# Nanobody design against a cyanobacterial DUF305 domain protein

The target is a DUF305 domain-containing protein from Cyanophyceae; the sequence used here may be only one domain of it. The binder is a single-domain antibody (nanobody, or VHH). Both the structures and the binding effects on this page come from computer modelling; nothing has been measured.

Target sequence: MSMPDHAMTMNLGPKDDEFDLRFIDGMILHHQGAITMANSALQNSQRPEVKELAQNIIKAQESEISRMQTWRQTWYPQASADPIMYDAQMGHTMEMSSEMQSSMRMDGDLGKADDEFDLRFINGMIPHHDGALVMAKEALKNSDRPEIQQVSNDILRTQQAEIDLMNQWKKDWYGQ

Starting design: EVQLVESGGGLVQAGGSLRLSCVASGITVRKNMMAWYRQPPGNERDWVATIIGNKIVYADSVKGRFTVSRDNAKNTLYLQMNSLEPEDTATYYCWDFRSSIWGQGTLVTVSS

The predicted pose of the binder on its target:
Amino acid sequence: MSMPDHAMTMNLGPKDDEFDLRFIDGMILHHQGAITMANSALQNSQRPEVKELAQNIIKAQESEISRMQTWRQTWYPQASADPIMYDAQMGHTMEMSSEMQSSMRMDGDLGKADDEFDLRFINGMIPHHDGALVMAKEALKNSDRPEIQQVSNDILRTQQAEIDLMNQWKKDWYGQ
Amino acid sequence: EVQLVESGGGLVQAGGSLRLSCVASGITVRKNMMAWYRQPPGNERDWVATIIGNKIVYADSVKGRFTVSRDNAKNTLYLQMNSLEPEDTATYYCWDFRSSIWGQGTLVTVSS
Repeated sequence: MSMPDHAMTMNLGPKDDEFDLRFIDGMILHHQGAITMANSALQNSQRPEVKELAQNIIKAQESEISRMQTWRQTWYPQASADPIMYDAQMGHTMEMSSEMQSSMRMDGDLGKADDEFDLRFINGMIPHHDGALVMAKEALKNSDRPEIQQVSNDILRTQQAEIDLMNQWKKDWYGQ
Repeated sequence: EVQLVESGGGLVQAGGSLRLSCVASGITVRKNMMAWYRQPPGNERDWVATIIGNKIVYADSVKGRFTVSRDNAKNTLYLQMNSLEPEDTATYYCWDFRSSIWGQGTLVTVSS
């Protein structure tokens, strides 16, 4: 089964007063999924370089989550604690259901430490990073806030660089 | 504040060699995950190589021709480029993963 409705979950909707809130809520959940997978790699990978990538992912994305949480409180003090998203079919913002939140995290059980653990990590993390690139590109188009533009540029540069590395590891280690 | 300054670019004939330098400040080259990228004229930026821990990972297009190294005393990352081809013509950038910083770049032109 392909990723659940990638276009729906990554579509942050039009430039409006709620765009940045939808970006923050989607990206925080998305980052939490990456951190879950990276923590699994710290426990289960047998390659020091995979563990080092995982540590870098955790550090960067925890920092970004903390910044986005502060922005959410500052810019949207009246917003509900429940995360929101854009419903493209209905053309408006909605609260995320539990299923939508789980889908936004894009994480799964990477399983036990074995010779293929790093392949499962790469195959989970590359599409996960691609989702973050989509959201960051939309934010560069639709946000006027310098903070959102800066974090989006950071995501684009850093997560693309991580994808390039993981793609080469997949070739080098697994012939794929 | 983090700064990366690339240098060593220039005009070289096909088959030649060139060594690029990336002098870092505000980070420690020994400890940081870093990469080289290049942007051919009129094209998108291409990944060249990443140094992570004591491992170096190369793009297929440069394997066997390019070598990354560190000089920790000078806080400098190097890209040694051998057997240069016209397709290697690009502006070369170094990149630091944690700061999300890359420098101004250094132009390499490989003439046929």

Residues are numbered sequentially along each chain, not by an antibody scheme.

## The starting design and how it sits

The modelled binder lies across helical surfaces of the target. One stretch runs from Glu49 to Lys59, the other from Asp154 to Asp172. Both offer a mix of greasy patches and charged side chains.

CDR2 covers the greasy part. The binder's Ile52 sits against the target's Glu49, Glu52, Leu53 and Trp169, while Thr50 and Val57 cover Leu165, with Val57 also reaching Gln168 and Trp169. The backbone of Gly53 hydrogen-bonds to Glu52, and Lys55 forms a salt bridge with Glu49.

The framework contributes too. Tyr37 rests on Ala161 and hydrogen-bonds to Asp164, Trp47 covers Asp164 and Gln168, and Asp60 and Lys63 pair with Lys171 and Asp172 respectively.

CDR3 supplies Trp95, against Arg157, Thr158 and Ala161, and Phe97, against Ala161 and Glu162. Its Arg98 lies near the target's Lys59, and both carry a positive charge.

Each variant below is compared with the parent sequence, meaning the best design so far.

## R98N

This variant replaces the CDR3 arginine at position 98 with asparagine. Predicted affinity rises, and the change is carried forward. In the parent sequence, Arg98 sits close to the target's Lys59 without a favorable partner. Asn98 hydrogen-bonds to that same lysine. The likely reason is that a neutral, polar side chain removes the repulsion between two positive charges.

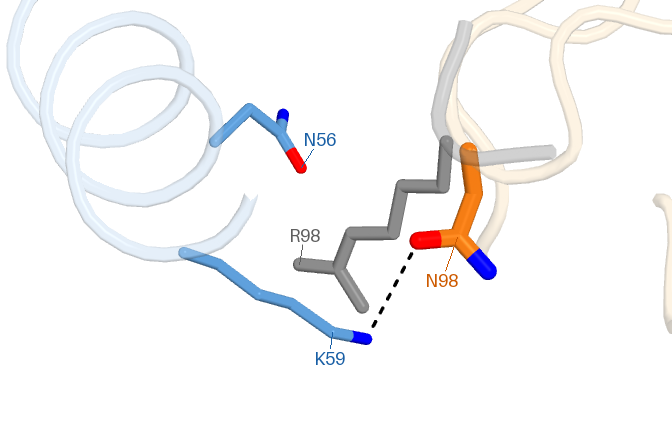
R98N in CDR3, with the old side chain in gray, the new one in orange, and the target's Asn56 and Lys59 in blue. Dashes in these pictures mark polar contacts in a single prediction; only those that persist from model to model count as bonds in the text.

## S100H

Here the CDR3 serine at position 100 becomes histidine. Predicted affinity is essentially unchanged, so the parent sequence keeps its serine. Ser100 makes only marginal contact with the target's Asp154, Arg157 and Thr158. His100 does more on paper, resting against Asp154 and hydrogen-bonding to Thr158. The contacts do not show why this brings no predicted gain.

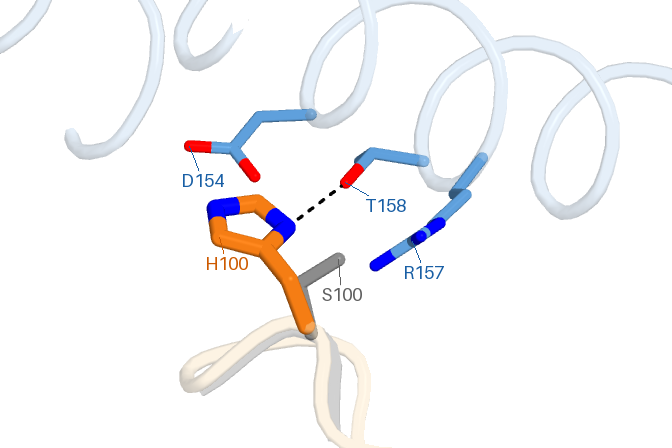
S100H in CDR3, near the target's Asp154, Arg157 and Thr158.

## G53T

This change puts threonine in place of the CDR2 glycine at position 53. The predicted effect is neutral, and Gly53 stays. The glycine's contribution is a hydrogen bond from its backbone to the target's Glu52, and Thr53 keeps it. The new side chain also touches Pro48 and Glu52. The added surface is small, which may be why it hardly counts.

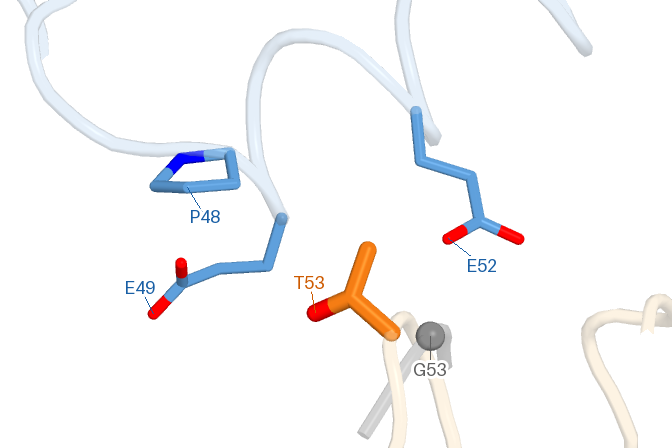
G53T in CDR2, near the target's Pro48, Glu49 and Glu52.

## N98Y

Position 98 is revisited, with tyrosine replacing the asparagine. The change is computed to be strongly unfavorable, and the parent sequence retains Asn98. The asparagine's hydrogen bond to the target's Lys59 disappears, and Tyr98 lies against the lysine instead. A large aromatic ring is probably a poor substitute for a small polar group here, though one lost hydrogen bond does not obviously account for so large a drop.

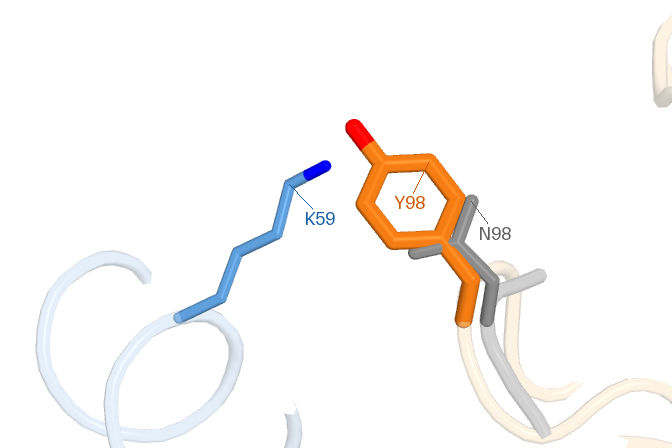
N98Y in CDR3, next to the target's Lys59.

## S100Y

Tyrosine now takes the place of Ser100. Predicted affinity falls, and the serine remains. Tyr100 itself gains contacts: it hydrogen-bonds to the target's Glu64 and rests against Asp154 and Thr158. The losses lie elsewhere. Ile52 no longer touches Glu49, the Gly53 backbone gives up its hydrogen bond to Glu52, and Phe97 leaves Glu162. The bulk of the tyrosine may disturb the rest of the interface more than its own contacts repay.

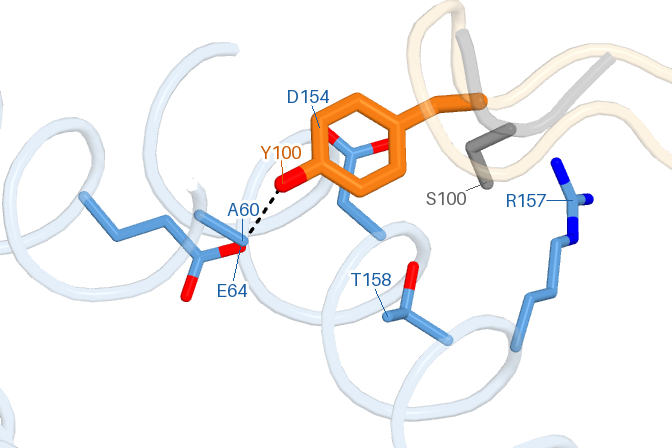
S100Y in CDR3, near the target's Ala60, Glu64, Asp154, Arg157 and Thr158.

## W95F

This variant exchanges the CDR3 tryptophan at position 95 for phenylalanine. The change is predicted to boost binding, and it joins R98N in the parent sequence. In the model before the change, Trp95 touches only Arg157 of the target. Phe95 covers Arg157, Thr158 and Ala161. Nearby, the backbone of Phe97 gains a hydrogen bond to Thr158, and Ser100 now rests against Asp154. A plausible reading is that the smaller aromatic ring fits this spot better.

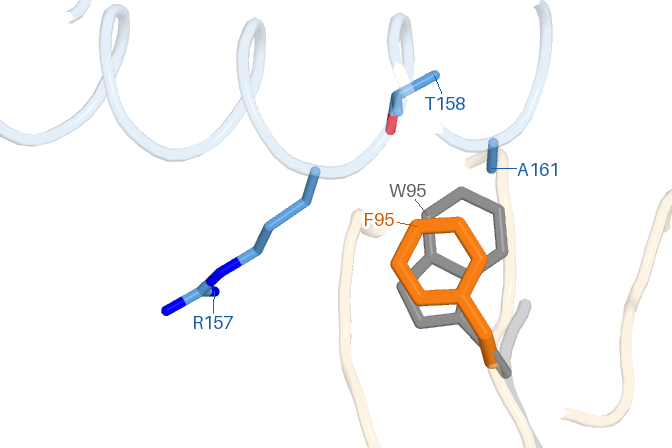
W95F in CDR3, against the target's Arg157, Thr158 and Ala161.

## K31N

The CDR1 lysine at position 31 becomes asparagine. Predicted affinity stays about level, and Lys31 is kept. Either residue only grazes the target's Glu52. With so little contact before or after, a neutral result is unsurprising, even though the change removes a positive charge.

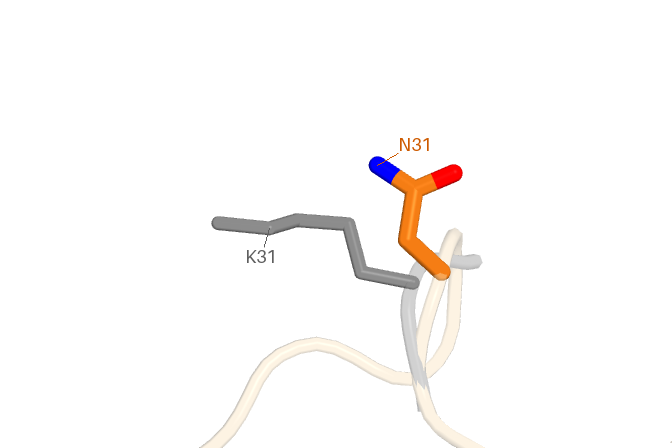
K31N in CDR1, where no target residue is close enough to be drawn.

## F95L

At position 95, leucine replaces the phenylalanine. Predicted affinity is much the same, so Phe95 stays. Leu95 keeps its contact with the target's Arg157 but leaves Thr158 and Ala161. Other contacts are traded: the Phe97 backbone and Ser100 both lose hydrogen bonds to Thr158, while Phe97 now touches that threonine and Asn98 hydrogen-bonds to Lys59. Leucine is also greasy, which may be why the model tolerates it.

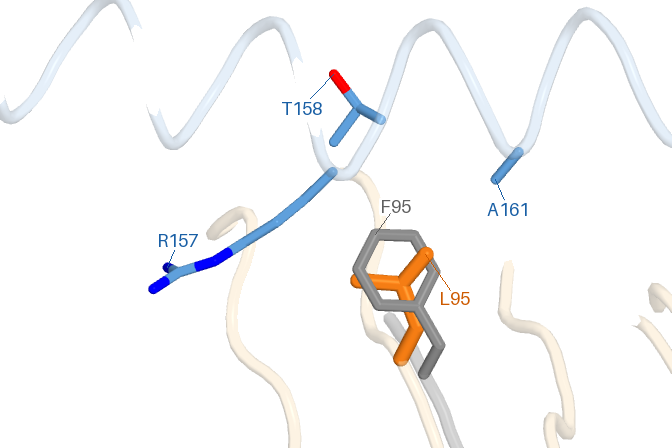
F95L in CDR3, near the target's Arg157, Thr158 and Ala161.

## S100R

Arginine is placed at position 100. The predicted effect is negative, and Ser100 remains. In the parent sequence, the serine touches the target's Asp154, hydrogen-bonds to Thr158, and bonds to Arg157 through its backbone. Arg100 keeps the first and last of these and adds a salt bridge with Glu64, but the bond to Thr158 goes, as does the one from the Phe97 backbone to the same threonine. The new side chain also sits near Arg67, so repulsion between like charges may offset the salt bridge.

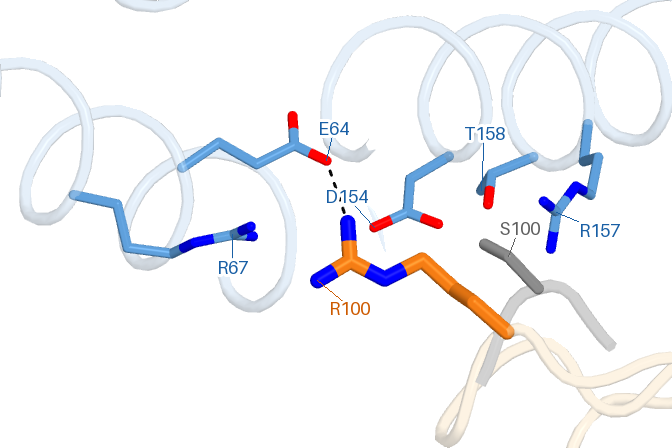
S100R in CDR3, near the target's Glu64, Arg67, Asp154, Arg157 and Thr158.

## F95R

This change swaps Phe95 for arginine. It is computed to be highly unfavorable, and the phenylalanine is kept. Phe95 covers the target's Arg157, Thr158 and Ala161. For the arginine variant, the model gives no placement reliable enough to read contacts from. The probable problem is a positive charge placed where a greasy ring had sat, beside the target's own Arg157.

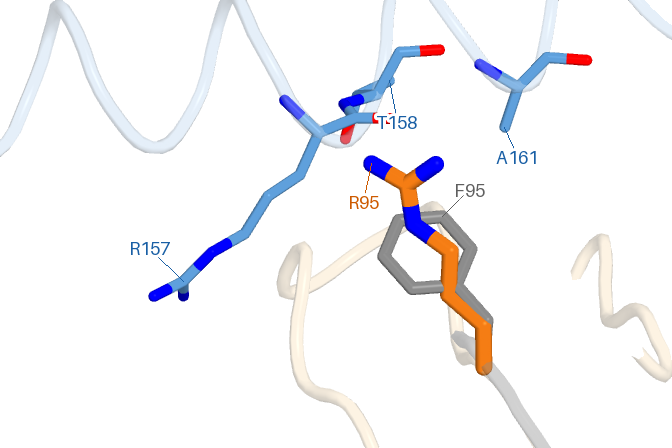
F95R in CDR3, laid onto the earlier design's pose, with the target's Arg157, Thr158 and Ala161.

## N98E

Glutamate replaces Asn98. Predicted affinity barely moves, and the asparagine stays. In the current parent sequence, Asn98 has only slight contact with the target's Lys59, while Glu98 forms a salt bridge with it. Opposite charges should suit each other here, yet the contacts do not explain why the model sees no net benefit.

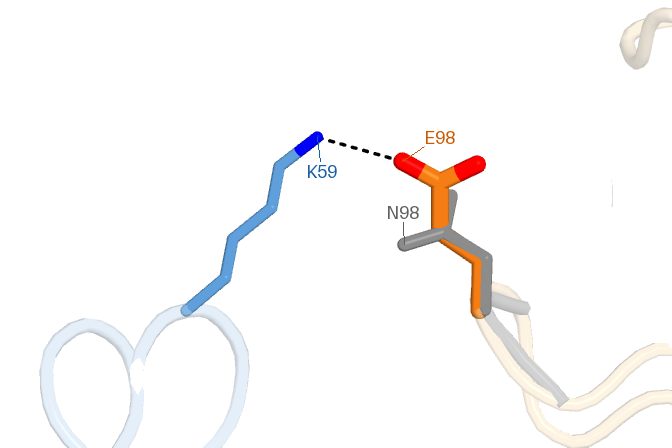
N98E in CDR3, beside the target's Lys59.

## F95Y

Tyrosine is tried in place of Phe95. It is predicted to diminish binding severely, and Phe95 remains. Tyr95 retains only slight contact with the target's Arg157 and Thr158, loses Ala161 altogether, and the Phe97 backbone gives up its hydrogen bond to Thr158. The two side chains differ by a single hydroxyl, so the added polar group is the likely culprit.

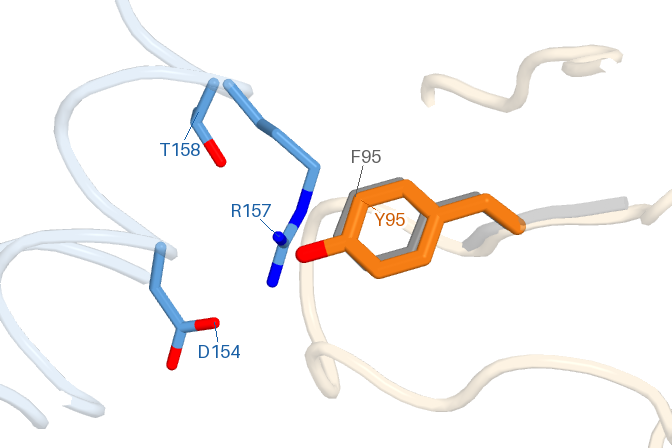
F95Y in CDR3, with the old binder laid onto the new pose, near the target's Asp154, Arg157 and Thr158.

## I52H

This variant turns the CDR2 isoleucine at position 52 into histidine. Predicted affinity is far lower, and Ile52 stays. The isoleucine touches the target's Glu49, Glu52, Leu53 and Trp169. His52 keeps only a hydrogen bond to Glu52, and the binder shifts. Met33 then loses Leu53, Tyr37 loses its packing against Asp164, Thr50 loses Leu165, and the binder's Arg45 ends up beside Arg157. A polar ring is probably a poor replacement for a greasy side chain between Leu53 and Trp169.

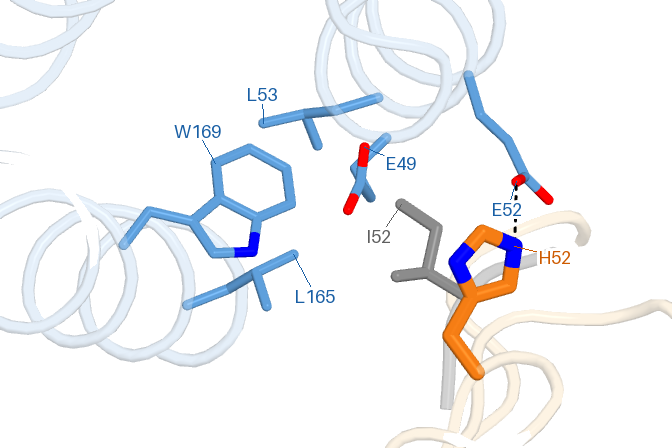
I52H in CDR2, near the target's Glu49, Glu52, Leu53, Leu165 and Trp169.

## Y58A

The CDR2 tyrosine at position 58 is cut back to alanine. Predicted affinity holds steady, and Tyr58 is kept. Both side chains make only marginal contact with the target's Gln168, so there is little to lose. Met33 picks up a contact with Asn56, with no visible benefit.

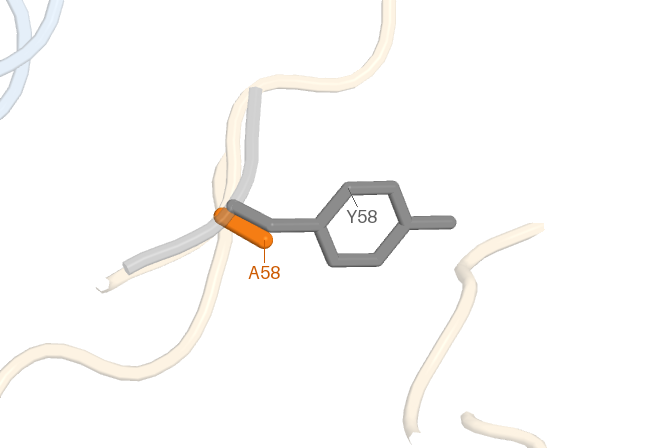
Y58A in CDR2, where no target residue is close enough to be drawn.

## F95G

Glycine takes the place of Phe95, leaving no side chain. Predicted affinity collapses, and the parent sequence is unchanged. The contacts with the target's Arg157, Thr158 and Ala161 vanish, and the binder settles in a different pose, where Gly95 has only a faint contact with Gln89. Losing the greasy ring probably removes an anchor for this pose.

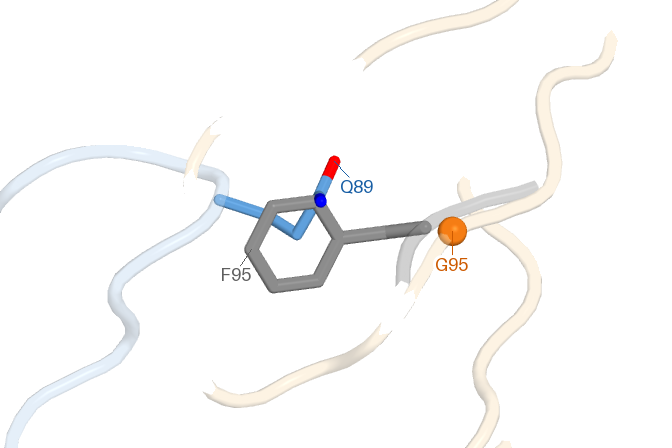
F95G in CDR3, with the old binder laid onto the new pose, near the target's Gln89.

## The final design

The best design carries two changes from the start, R98N and W95F. Its predicted affinity is far higher than that of the starting design, and the model is confident of the interface.

Final design: EVQLVESGGGLVQAGGSLRLSCVASGITVRKNMMAWYRQPPGNERDWVATIIGNKIVYADSVKGRFTVSRDNAKNTLYLQMNSLEPEDTATYYCFDFNSSIWGQGTLVTVSS

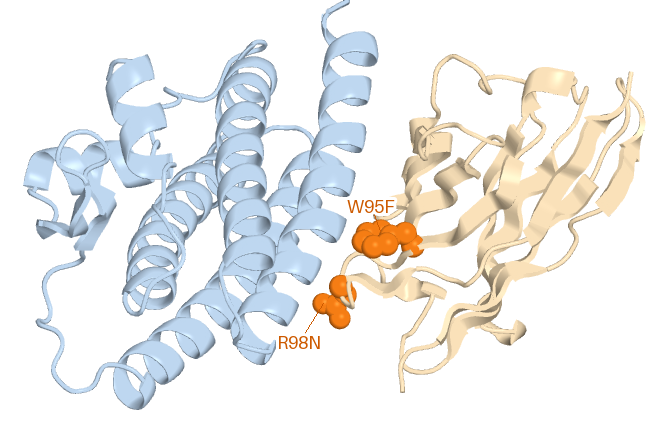
The whole final complex, with the target in pale blue, the binder in pale orange, and the side chains that differ from the start shown as orange spheres.

## What this target wants from a binder

The predictions favor a greasy CDR3 side chain at position 95, facing the target's Arg157, Thr158 and Ala161. Phenylalanine does best; leucine comes out about level and tryptophan lower. Tyrosine, arginine and glycine are all heavily penalized, so polarity, charge or an empty space is best avoided there.

Position 52 in CDR2 also appears to need a greasy side chain, set among Glu49, Glu52, Leu53 and Trp169. Histidine is the only alternative tried, so other greasy residues remain an open question.

Near the target's Lys59, position 98 favors something other than arginine or tyrosine. Asparagine and glutamate come out about equal, so a visible salt bridge is no guarantee of a predicted gain. At position 100, near Asp154, Arg157 and Thr158, serine serves well and histidine is tolerated, while tyrosine and arginine are predicted to cost affinity despite making new contacts.

Positions 31, 53 and 58 tolerate the single changes tried. Tyr37, Trp47, Thr50, Val57, Asp60 and Lys63 also make contacts in the final model, but no variant tests them, so keeping them is a cautious choice rather than a demonstrated need.